The target was the flagellar protein FliT from Halotalea alkalilenta.

Target sequence: MPPDSRQLVSLDLNERYRSLLARTDVMLGLAREQCWDELIDEGVGYLIQLEAVMEADIAIEEAFAVRLERRELVAKIIANDAEIRNYLRLRREELRGLMRHTDASKRAGIAYQRFQE

Starting nanobody (numbered sequentially, not by an antibody scheme): EVKLVESGGGLVQPGGSLRLSCAASGSTFSLDIMGWYRQTPGKQRDLVADIYSDDDIDYGDSVKGRFTISRDNTKNTVYLQMNSLKPEDTAVYYCYGENRFFQEYWGQGTQVTVSS

Modelled complex:
């Protein structure tokens, strides 16, 4: 029973959550500046990283203080994710409006299909 | 990553019914849209039905009133109930997914044939 190994795994997981949080801060900056292409590129990487961290975050026996910090990190990530999602929702609605002005009934699905011939 | 697997296609007579299923696996938490498109040879893929994460639904004009999309979030599965089928509904039906960062995912397709 190597308690040092469990502690290192637990601390490494928190470092991975800190990295995710930092990434969401970058994404928020991009969203606020309306850098949509950069936000989308960063977001794809964020989803990959998030999935990997969530898969690693299975039932781990760990000190209460480490678990408390993780809960705080996760709460901050959830808050940033929600704000980013709201920017993306508004961007999606903006794009739907542009498609309506450019004959939206033939919007991205129809135009997309023509390019895929 | 997201993987989409369709099932339920087949041969059916006009006026009949068929139910398609699409199971999603992987990072499904990121999906904002799931739905169905269909394609006939020599034509583009047409929207059949989309369901959004807020349960908003869009149908293609030619299927409205005859087809119903639904989902089971506990199984990450969407369903397409197809009633009053017509020969012009014959196509390959593709499950479609789109995440919040506009990335598109497609199933391999399932054949639906409506013939007397």
């Amino acid at each position: 029973m190597p308690p040092d190994s469990r502690q290192l795994v637990s601390l490494d997981l928190n470092e991975r959550y800190r990295s995710l949080l930092a990434r969401t801060d970058v994404m928020l900056g991009l969203a606020r500046e309306q850098c949509w292409d950069e936000l989308i590129d960063e977001g794809v990487g964020y989803l990959i990283q998030l999935e990997a961290v969530m898969e690693a975050d299975i039932a781990i026996e760990e000190a209460f203080a480490v678990r408390l910090e993780r809960r705080e990190l996760v709460a901050k990530i959830i808050a940033n994710d929600a704000e980013i999602r709201n920017y993306l929702r508004l961007r999606r609605e903006e794009l739907r409006g542009l498609m309506r002005h450019t004959d939206a009934s033939k919007r991205a699905g129809i135009a997309y299909q023509r390019f895929q011939e | 990553e997201v993987k989409l697997v369709e099932s339920g296609g087949g041969l059916v007579q006009p006026g009949g019914s068929l139910r398609l299923s699409c199971a999603a696996s992987g990072s499904t938490f990121s999906l904002d849209i799931m739905g169905w498109y269909r394609q006939t040879p020599g034509k583009q893929r047409d929207l059949v039905a989309d369901i959004y994460s807020d349960d908003d639904i869009d149908y293609g004009d030619s299927v409205k009133g005859r087809f119903t999309i639904s989902r089971d979030n506990t199984k990450n599965t969407v369903y397409l109930q197809m009633n009053s089928l017509k020969p012009e509904d014959t196509a390959v039906y593709y499950c479609y997914g789109e995440n919040r960062f506009f990335q598109e995912y497609w199933g391999q397709g399932t054949q639906v044939t409506v013939s007397s």

Nothing here comes from a binding measurement; every structure and outcome is a prediction.

## Mutant 1: S30T and R100M

With S30T and R100M, the modelled interaction got stronger than in the starting design. Arg100 in the binder's CDR3 had formed a salt bridge with target Asp81, but also sat near the positive charge of target Arg85. Met100 instead lay against target Ile84 and Arg85, while Thr30 in CDR1 kept serine's contact with target Leu47. The binder repositioned, its Asp32 gaining a salt bridge to target Arg85 and its Tyr52 easing away from target Arg96.

Trading charge repulsion for nonpolar contact is a plausible explanation, though neither swap was tested alone. Both were carried forward.

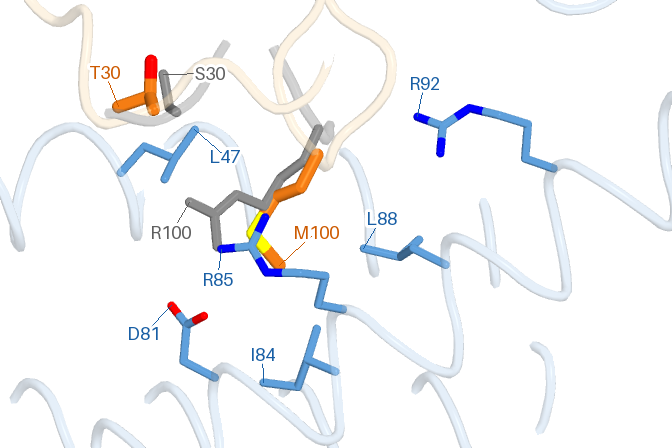
R100M and S30T, with old side chains in gray, new ones in orange, and target residues including Leu47, Asp81, Ile84 and Arg85 in blue. Each close-up shows one of several predicted models, with close polar atoms joined by dashes; the text follows the consensus of the predictions, so the two can differ.

## Mutant 2: F102G

F102G sent computed binding far below that of the best design so far. The binder's Phe102, in CDR3, had nestled among target Ile40, Leu88, Arg91, Arg92 and Tyr112. With glycine there, the nanobody could not be placed reliably. Removing the ring probably emptied an important contact site, and glycine may also have made the loop floppier. Phe102 stayed.

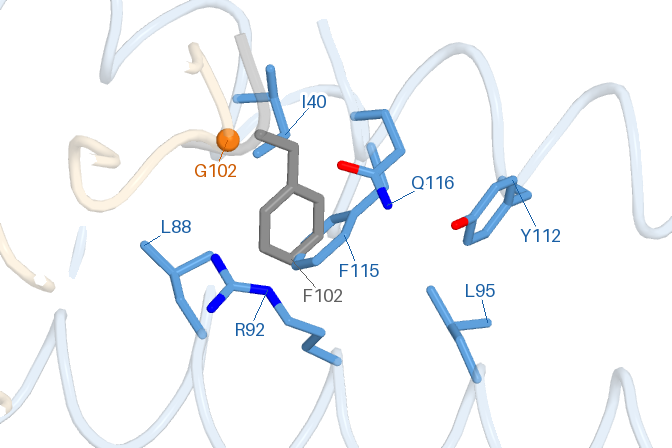
F102G, shown with target Ile40, Leu88, Arg92 and Tyr112.

## Mutant 3: Y52D and E98I

Together, Y52D and E98I were predicted to destabilize the complex severely. Tyr52 in the binder's CDR2 had only grazed target Arg89, Arg92 and Arg96, whereas Glu98 in CDR3 had formed a salt bridge with target Arg92 and rested against target Tyr112. No dependable binding geometry emerged for the mutant. Isoleucine cannot pair with arginine as glutamate does, which may account for part of the loss. Neither swap was kept.

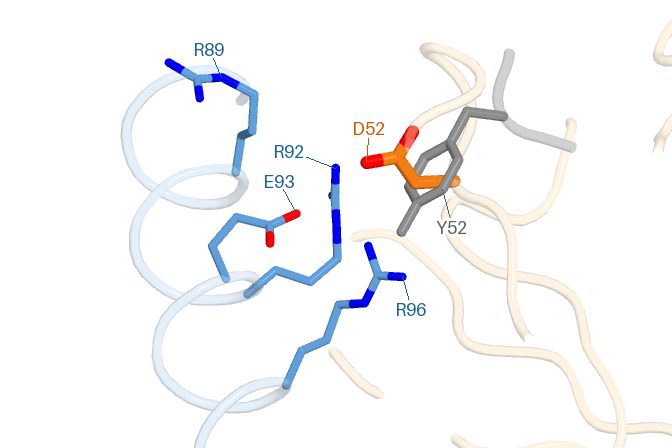
Y52D beside target Arg89, Arg92, Glu93 and Arg96.

## Mutant 4: F29K, Y52D and F102I

The combination of F29K, Y52D and F102I was computed to be highly unfavorable and was dropped. Each swap removed a binder ring: Phe29 in CDR1 from target Leu50, Glu51 and Met54, Tyr52 from the edge of the target's arginine cluster, and Phe102 from the site around target Ile40 and Leu88. Lost nonpolar surface is a reasonable guess at the cause, but the new complex was too uncertain to inspect.

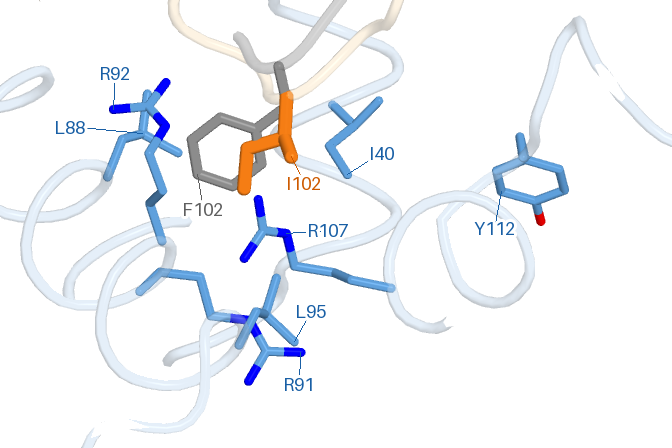
F102I among target Ile40, Leu88, Arg91 and Arg92.

## Mutant 5: Y96V, M100K and F102K

Y96V, M100K and F102K made the modelled interaction much weaker. The binder's Tyr96 had no consistent partner, but its Met100 had leaned on target Ile84 and Arg85, and its Phe102 had target Arg91 and Arg92 among its neighbors. The lysines would therefore bring positive charge to partly nonpolar sites already flanked by arginines. That reading is an inference, since the mutant had no trustworthy placement. It was set aside.

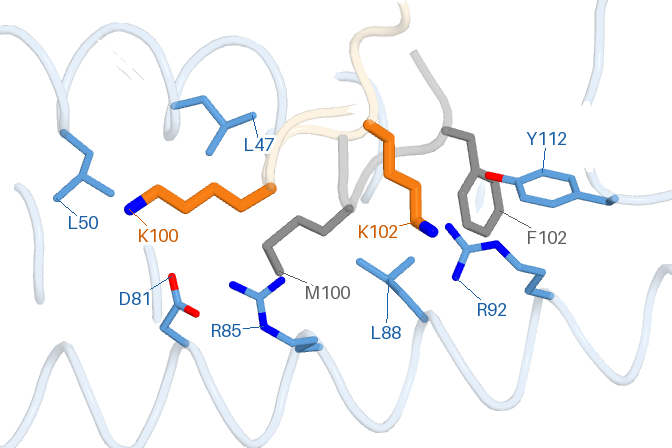
F102K and M100K laid onto the earlier design's pose, with target Asp81, Arg85, Leu88 and Arg92.

## Mutant 6: Y96M, N99Y and F101D

Computed binding went down sharply with Y96M, N99Y and F101D, and none was retained. The binder's Phe101 had occupied a hydrophobic pocket made of target Met27, Gly43, Tyr46, Leu47, Ile84 and Leu88. Its Asn99 had contacted target Leu47, while its Tyr96 had been unengaged. The mutant's position was unresolved, but F101D is the natural suspect, because burying a carboxylate without a partner is costly.

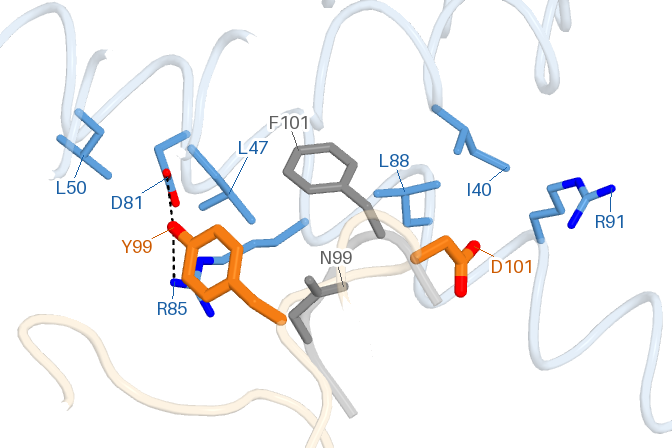
F101D and N99Y, drawn with target Ile40, Leu47, Leu50 and Leu88.

## Mutant 7: S53N, D54Y and F102I

S53N, D54Y and F102I were predicted to destabilize the complex greatly. In the binder's CDR2, Ser53 had hydrogen-bonded to target Arg89 and Asp54 had formed a salt bridge with it. Tyrosine removed that negative charge, while isoleucine replaced the flat ring at binder position 102 with a smaller, branched group. Either could have hurt, and there was no credible structure to tell them apart. Mutant 1 remained the best design so far.

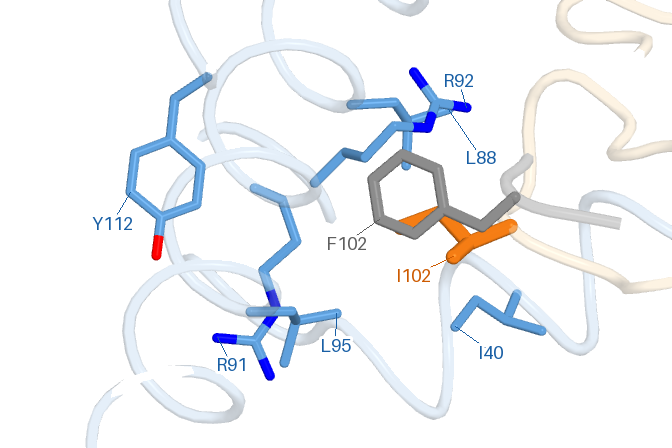
F102I with target Ile40, Leu88, Arg92 and Leu95.

## Mutant 8: F102Y

F102Y alone was computed to be favorable. The binder's Tyr102 preserved the ring contacts with target Ile40, Leu88 and Arg92 and added hydrogen bonds to the backbone of Leu88 and Arg92. Nearby, binder Tyr52 gained a hydrogen bond to target Arg92, while binder Asp32 lost its salt bridge to that residue.

Tyrosine probably suited the site because it kept the aromatic shape and offered a hydroxyl to the target's helix. This became the best design so far.

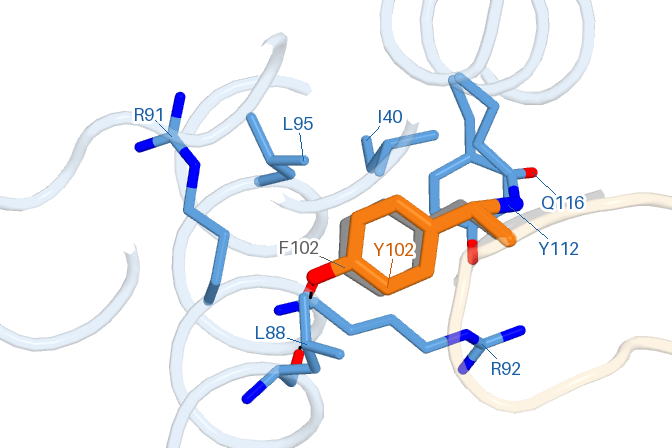
F102Y next to target Ile40, Leu88, Arg91 and Arg92.

## Mutant 9: F29R and E98P

After F29R and E98P, the modelled interaction was far weaker. The binder gave up the Phe29 ring that had covered target Leu50, Glu51 and Met54, along with the Glu98 carboxylate that had paired with target Arg92. Proline may also have distorted CDR3. One might expect the new arginine to reach target Glu51, but no reliable arrangement was found to support that. Both swaps were discarded.

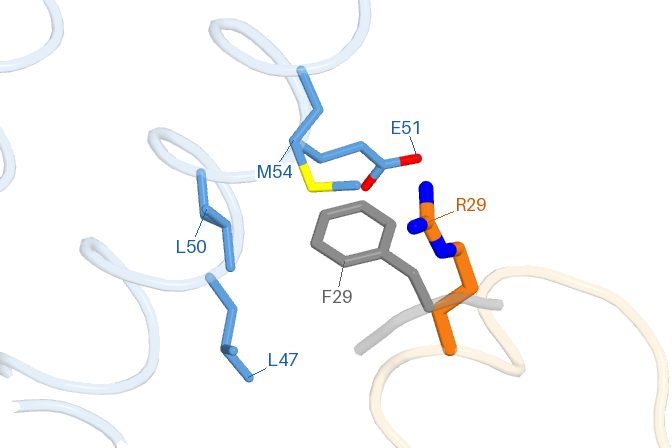
F29R alongside target Leu47, Leu50, Glu51 and Met54.

## Mutant 10: T30K and Y102G

Pairing T30K with Y102G lowered computed binding steeply, so neither was adopted. Binder Thr30 had rested on target Leu47, and binder Tyr102 had supplied both ring contacts and hydrogen bonds around target Leu88 and Arg92. How the mutant would sit was unclear. Since glycine at 102 had been very damaging by itself in mutant 2, it could explain this result without any contribution from the lysine.

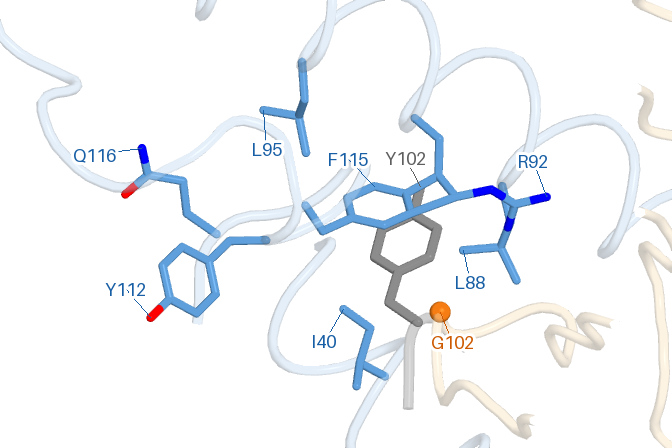
Y102G, with target Ile40, Leu88, Arg92 and Leu95 in view.

## Mutant 11: F29Q and D50Y

F29Q with D50Y was computed to be unfavorable, though less drastically than the earlier losses. Where binder Phe29 had lain across target Leu50, Glu51 and Met54, glutamine only brushed Leu47 and Leu50. In CDR2, binder Asp50 had formed a salt bridge with target Arg96, and tyrosine found no lasting partner.

The nanobody also moved, separating its Thr30 from target Leu47 and breaking the bonds from its Asp32 to target Arg89 and its Tyr52 to target Arg92. Both swaps plausibly contributed, and both were left behind.

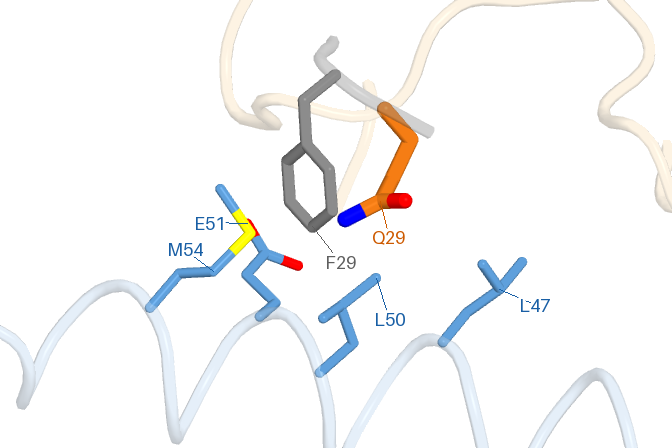
F29Q near target Leu47, Leu50, Glu51 and Met54.

## Mutant 12: E98Q and Y102E

The modelled interaction got much weaker with E98Q and Y102E. The binder's neutral Gln98 no longer held target Arg92. Its Glu102 still touched target Ile40 and formed a salt bridge with Arg91, but lacked tyrosine's contacts with Leu88 and Arg92. As the binder shifted, its Asp32 exchanged target Arg85 and Arg89 for Arg92, its Asp56 paired with target Arg96, and its Asp54 approached the similarly charged target Glu93. The new salt bridges apparently could not repay the losses, and the mutant was rejected.

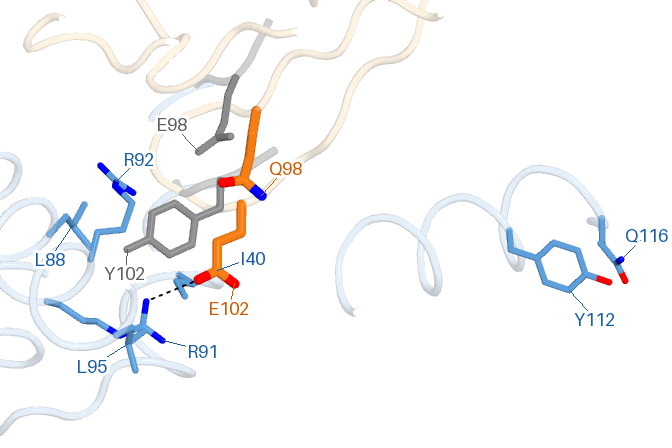
Y102E and E98Q with target Ile40, Leu88, Arg91 and Arg92.

## Mutant 13: D32E, D58P and F101W

D32E, D58P and F101W were predicted to be strongly destabilizing and went no further. Binder Asp32 had bridged target Arg85 and Arg89, and binder Asp58 had paired with target Arg96 while lying near Glu93. Tryptophan may have been too large for the pocket that binder Phe101 filled beside target Gly43 and Tyr46. Without a well-defined complex, however, the longer acid or the rigid proline could equally be responsible.

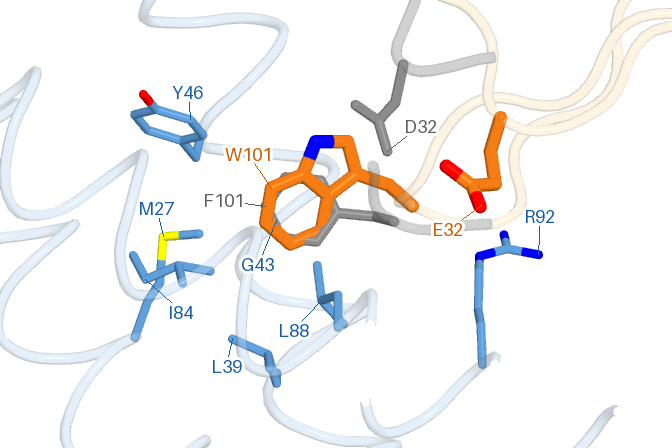
F101W and D32E, shown with target Met27, Gly43, Tyr46, Ile84 and Leu88.

## Mutant 14: N99L, Y102M and E104D

With N99L, Y102M and E104D, computed binding fell a long way. Binder Leu99 made poorer contact with target Leu47 than asparagine had, and binder Met102 merely skimmed target Ile40 and Leu95, without tyrosine's hydrogen bonds. Neither acid at 104 engaged the target consistently.

The binder settled differently, bringing its Thr28 onto target Glu51 but pulling its Asp32 from target Arg89. A flexible hydrophobic chain seemed a poor substitute for the ring at 102, and the swaps were dropped.

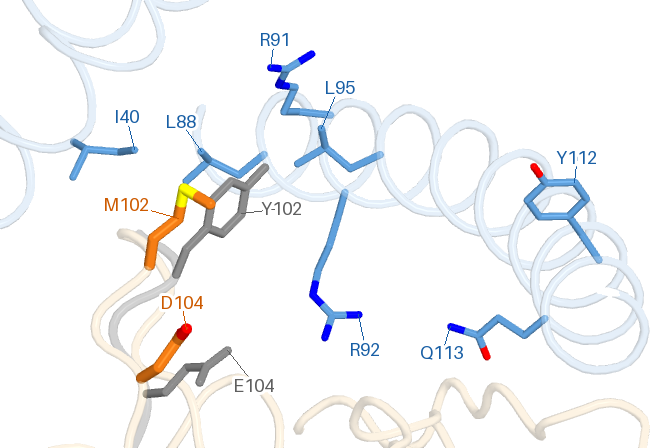
Y102M and E104D with target Ile40, Leu88, Arg92 and Leu95.

## Mutant 15: Y52Q and M100K

Y52Q plus M100K was computed to be very unfavorable. By now binder Tyr52 lay against target Arg89 and hydrogen-bonded to Arg92 and Arg96, while binder Met100 contacted target Asp81, Ile84 and Arg85. The mutant could not be positioned with any certainty. Lysine probably restored the repulsion with target Arg85 suspected in the starting design, and glutamine may have failed to replace the ring's contacts. Neither was kept.

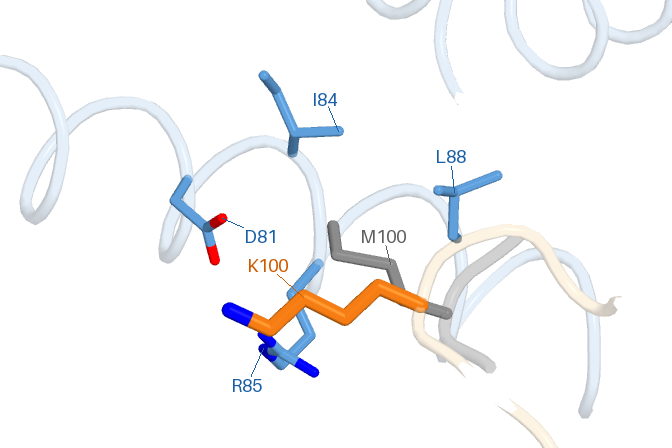
M100K superimposed on the earlier design's pose, with target Asp81, Ile84, Arg85 and Leu88.

## Mutant 16: S27A and Y102R

S27A and Y102R weakened the modelled interaction greatly. Binder Ala27, in CDR1, touched target Glu51 but could not make serine's hydrogen bond to it. Binder Arg102 retained only a glancing contact with target Ile40, perhaps repelled by Arg91 and Arg92. In the altered orientation, binder Asp32 and Asp54 paired with target Arg92, but Asp32 let go of target Arg85 and Arg89. Mutant 8 was still the best design so far.

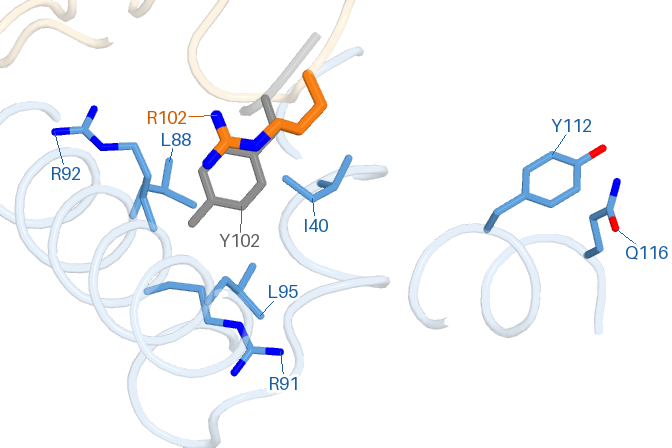
Y102R beside target Ile40, Leu88, Arg91 and Arg92.

## Mutant 17: D56I and D58T

Computed binding went up with D56I and D58T, both in CDR2. Binder Asp56 had lacked a regular partner, and isoleucine just reached target Arg89. Binder Asp58 had been caught between attraction to target Arg96 and repulsion from Glu93, whereas threonine only lightly touched Arg96.

These faint contacts do not explain the gain well. Relief of the repulsion, or a lower cost of stripping water from acids near the interface, may have outweighed the lost salt bridge. Both swaps were carried forward.

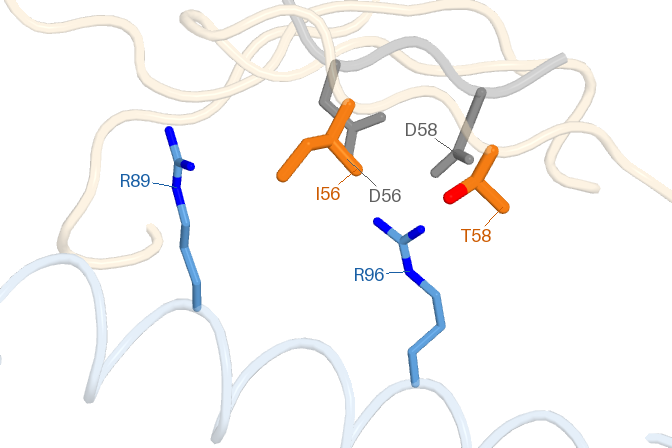
D58T and D56I with target Arg89 and Arg96.

## Mutant 18: D32L and Y102F

D32L and Y102F were predicted to destabilize the complex heavily. Binder Asp32 had formed salt bridges with target Arg85 and Arg89, whereas leucine simply lay against Arg92. Binder Phe102 contacted target Ile40, Arg92 and Leu95 but made no hydrogen bonds to the backbone. Target Arg89 also lost its contacts with binder Tyr52 and Ser53, suggesting that the surrounding polar network had loosened. The pair was not retained.

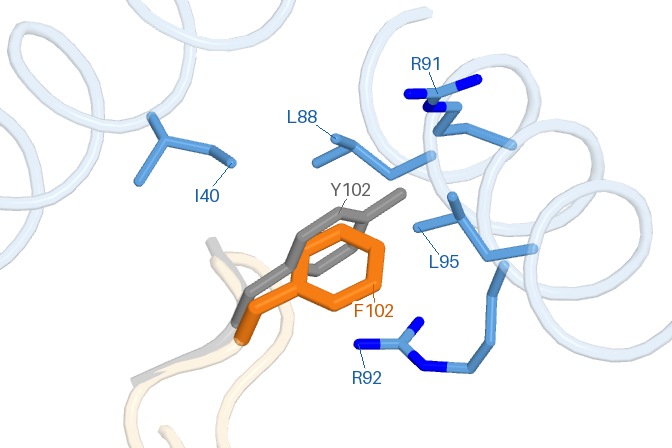
Y102F among target Ile40, Leu88, Arg91, Arg92 and Leu95.

## Mutant 19: T28N, Y96W and Y102F

T28N, Y96W and Y102F were predicted to stabilize the complex relative to mutant 17, and all were kept. Binder positions 28 and 96, previously unengaged, now made slight contact with target Glu51 and Arg96, respectively. Binder Phe102 lost tyrosine's hydrogen bonds but stayed against target Ile40, Leu88, Arg91 and Arg92. Elsewhere, binder Ser27 lost its hydrogen bond to target Glu51, and binder Thr30 left target Leu47.

The contacts offer no clear reason for the improvement. They do show the ring fitting without its hydroxyl, and the outcome points to D32L as the likelier problem in mutant 18.

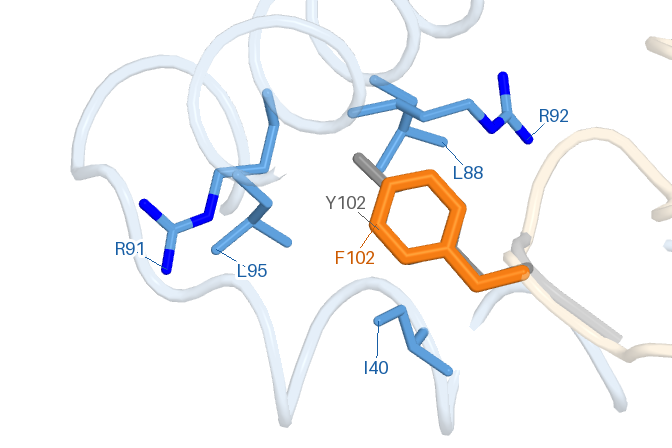
Y102F, drawn with target Ile40, Leu88, Arg91, Arg92 and Leu95.

## The resulting design and what the predictions favor

Mutant 19 was the best overall, with a modelled interaction far stronger than the starting nanobody's. It carried T28N, S30T, D56I, D58T, Y96W and R100M, with position 102 back at phenylalanine.

Final sequence: EVKLVESGGGLVQPGGSLRLSCAASGSNFTLDIMGWYRQTPGKQRDLVADIYSDDIITYGDSVKGRFTISRDNTKNTVYLQMNSLKPEDTAVYYCWGENMFFQEYWGQGTQVTVSS

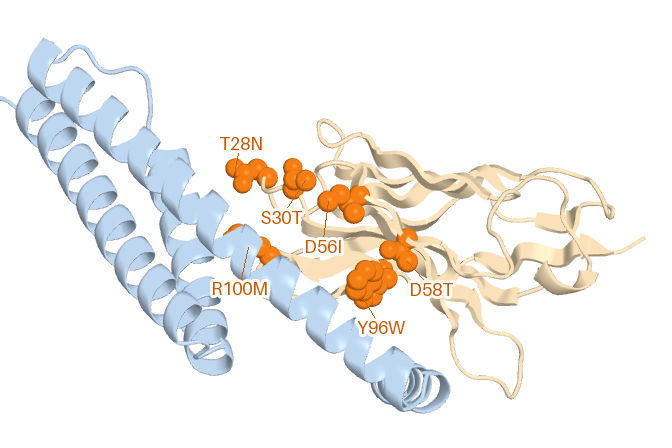
The whole final complex, with the target in pale blue, the binder in pale orange, and side chains that differ from the start as orange spheres.

Against FliT, the predictions favor a largely nonpolar CDR3 segment pressed against the target's helices. Binder position 102 has the clearest evidence, since it alone was changed in isolation: phenylalanine or tyrosine suited it, and every mutant with something else there fared far worse. Phenylalanine at 101 and uncharged methionine at 100 completed this core, while binder Phe29 covered the patch at target Leu50 and Met54. Those preferences rest on combined swaps and are less certain.

Around the core, the predictions favor acids placed to meet the target's arginines. In the final design, binder Asp32 paired with target Arg85, Arg89 and Arg92, and binder Asp50, Asp54 and Glu98 paired with target Arg96, Arg89 and Arg92, respectively. Binder Tyr52 and Ser53 added hydrogen bonds. More negative charge was not always better, as neutral residues at binder positions 56 and 58 were preferred when introduced together.

The predictions argue against positive charge at binder positions 100 or 102, acids in place of the rings at 101 or 102, loss of the ring at 29, and removal of the paired acids at 32, 50, 54 and 98.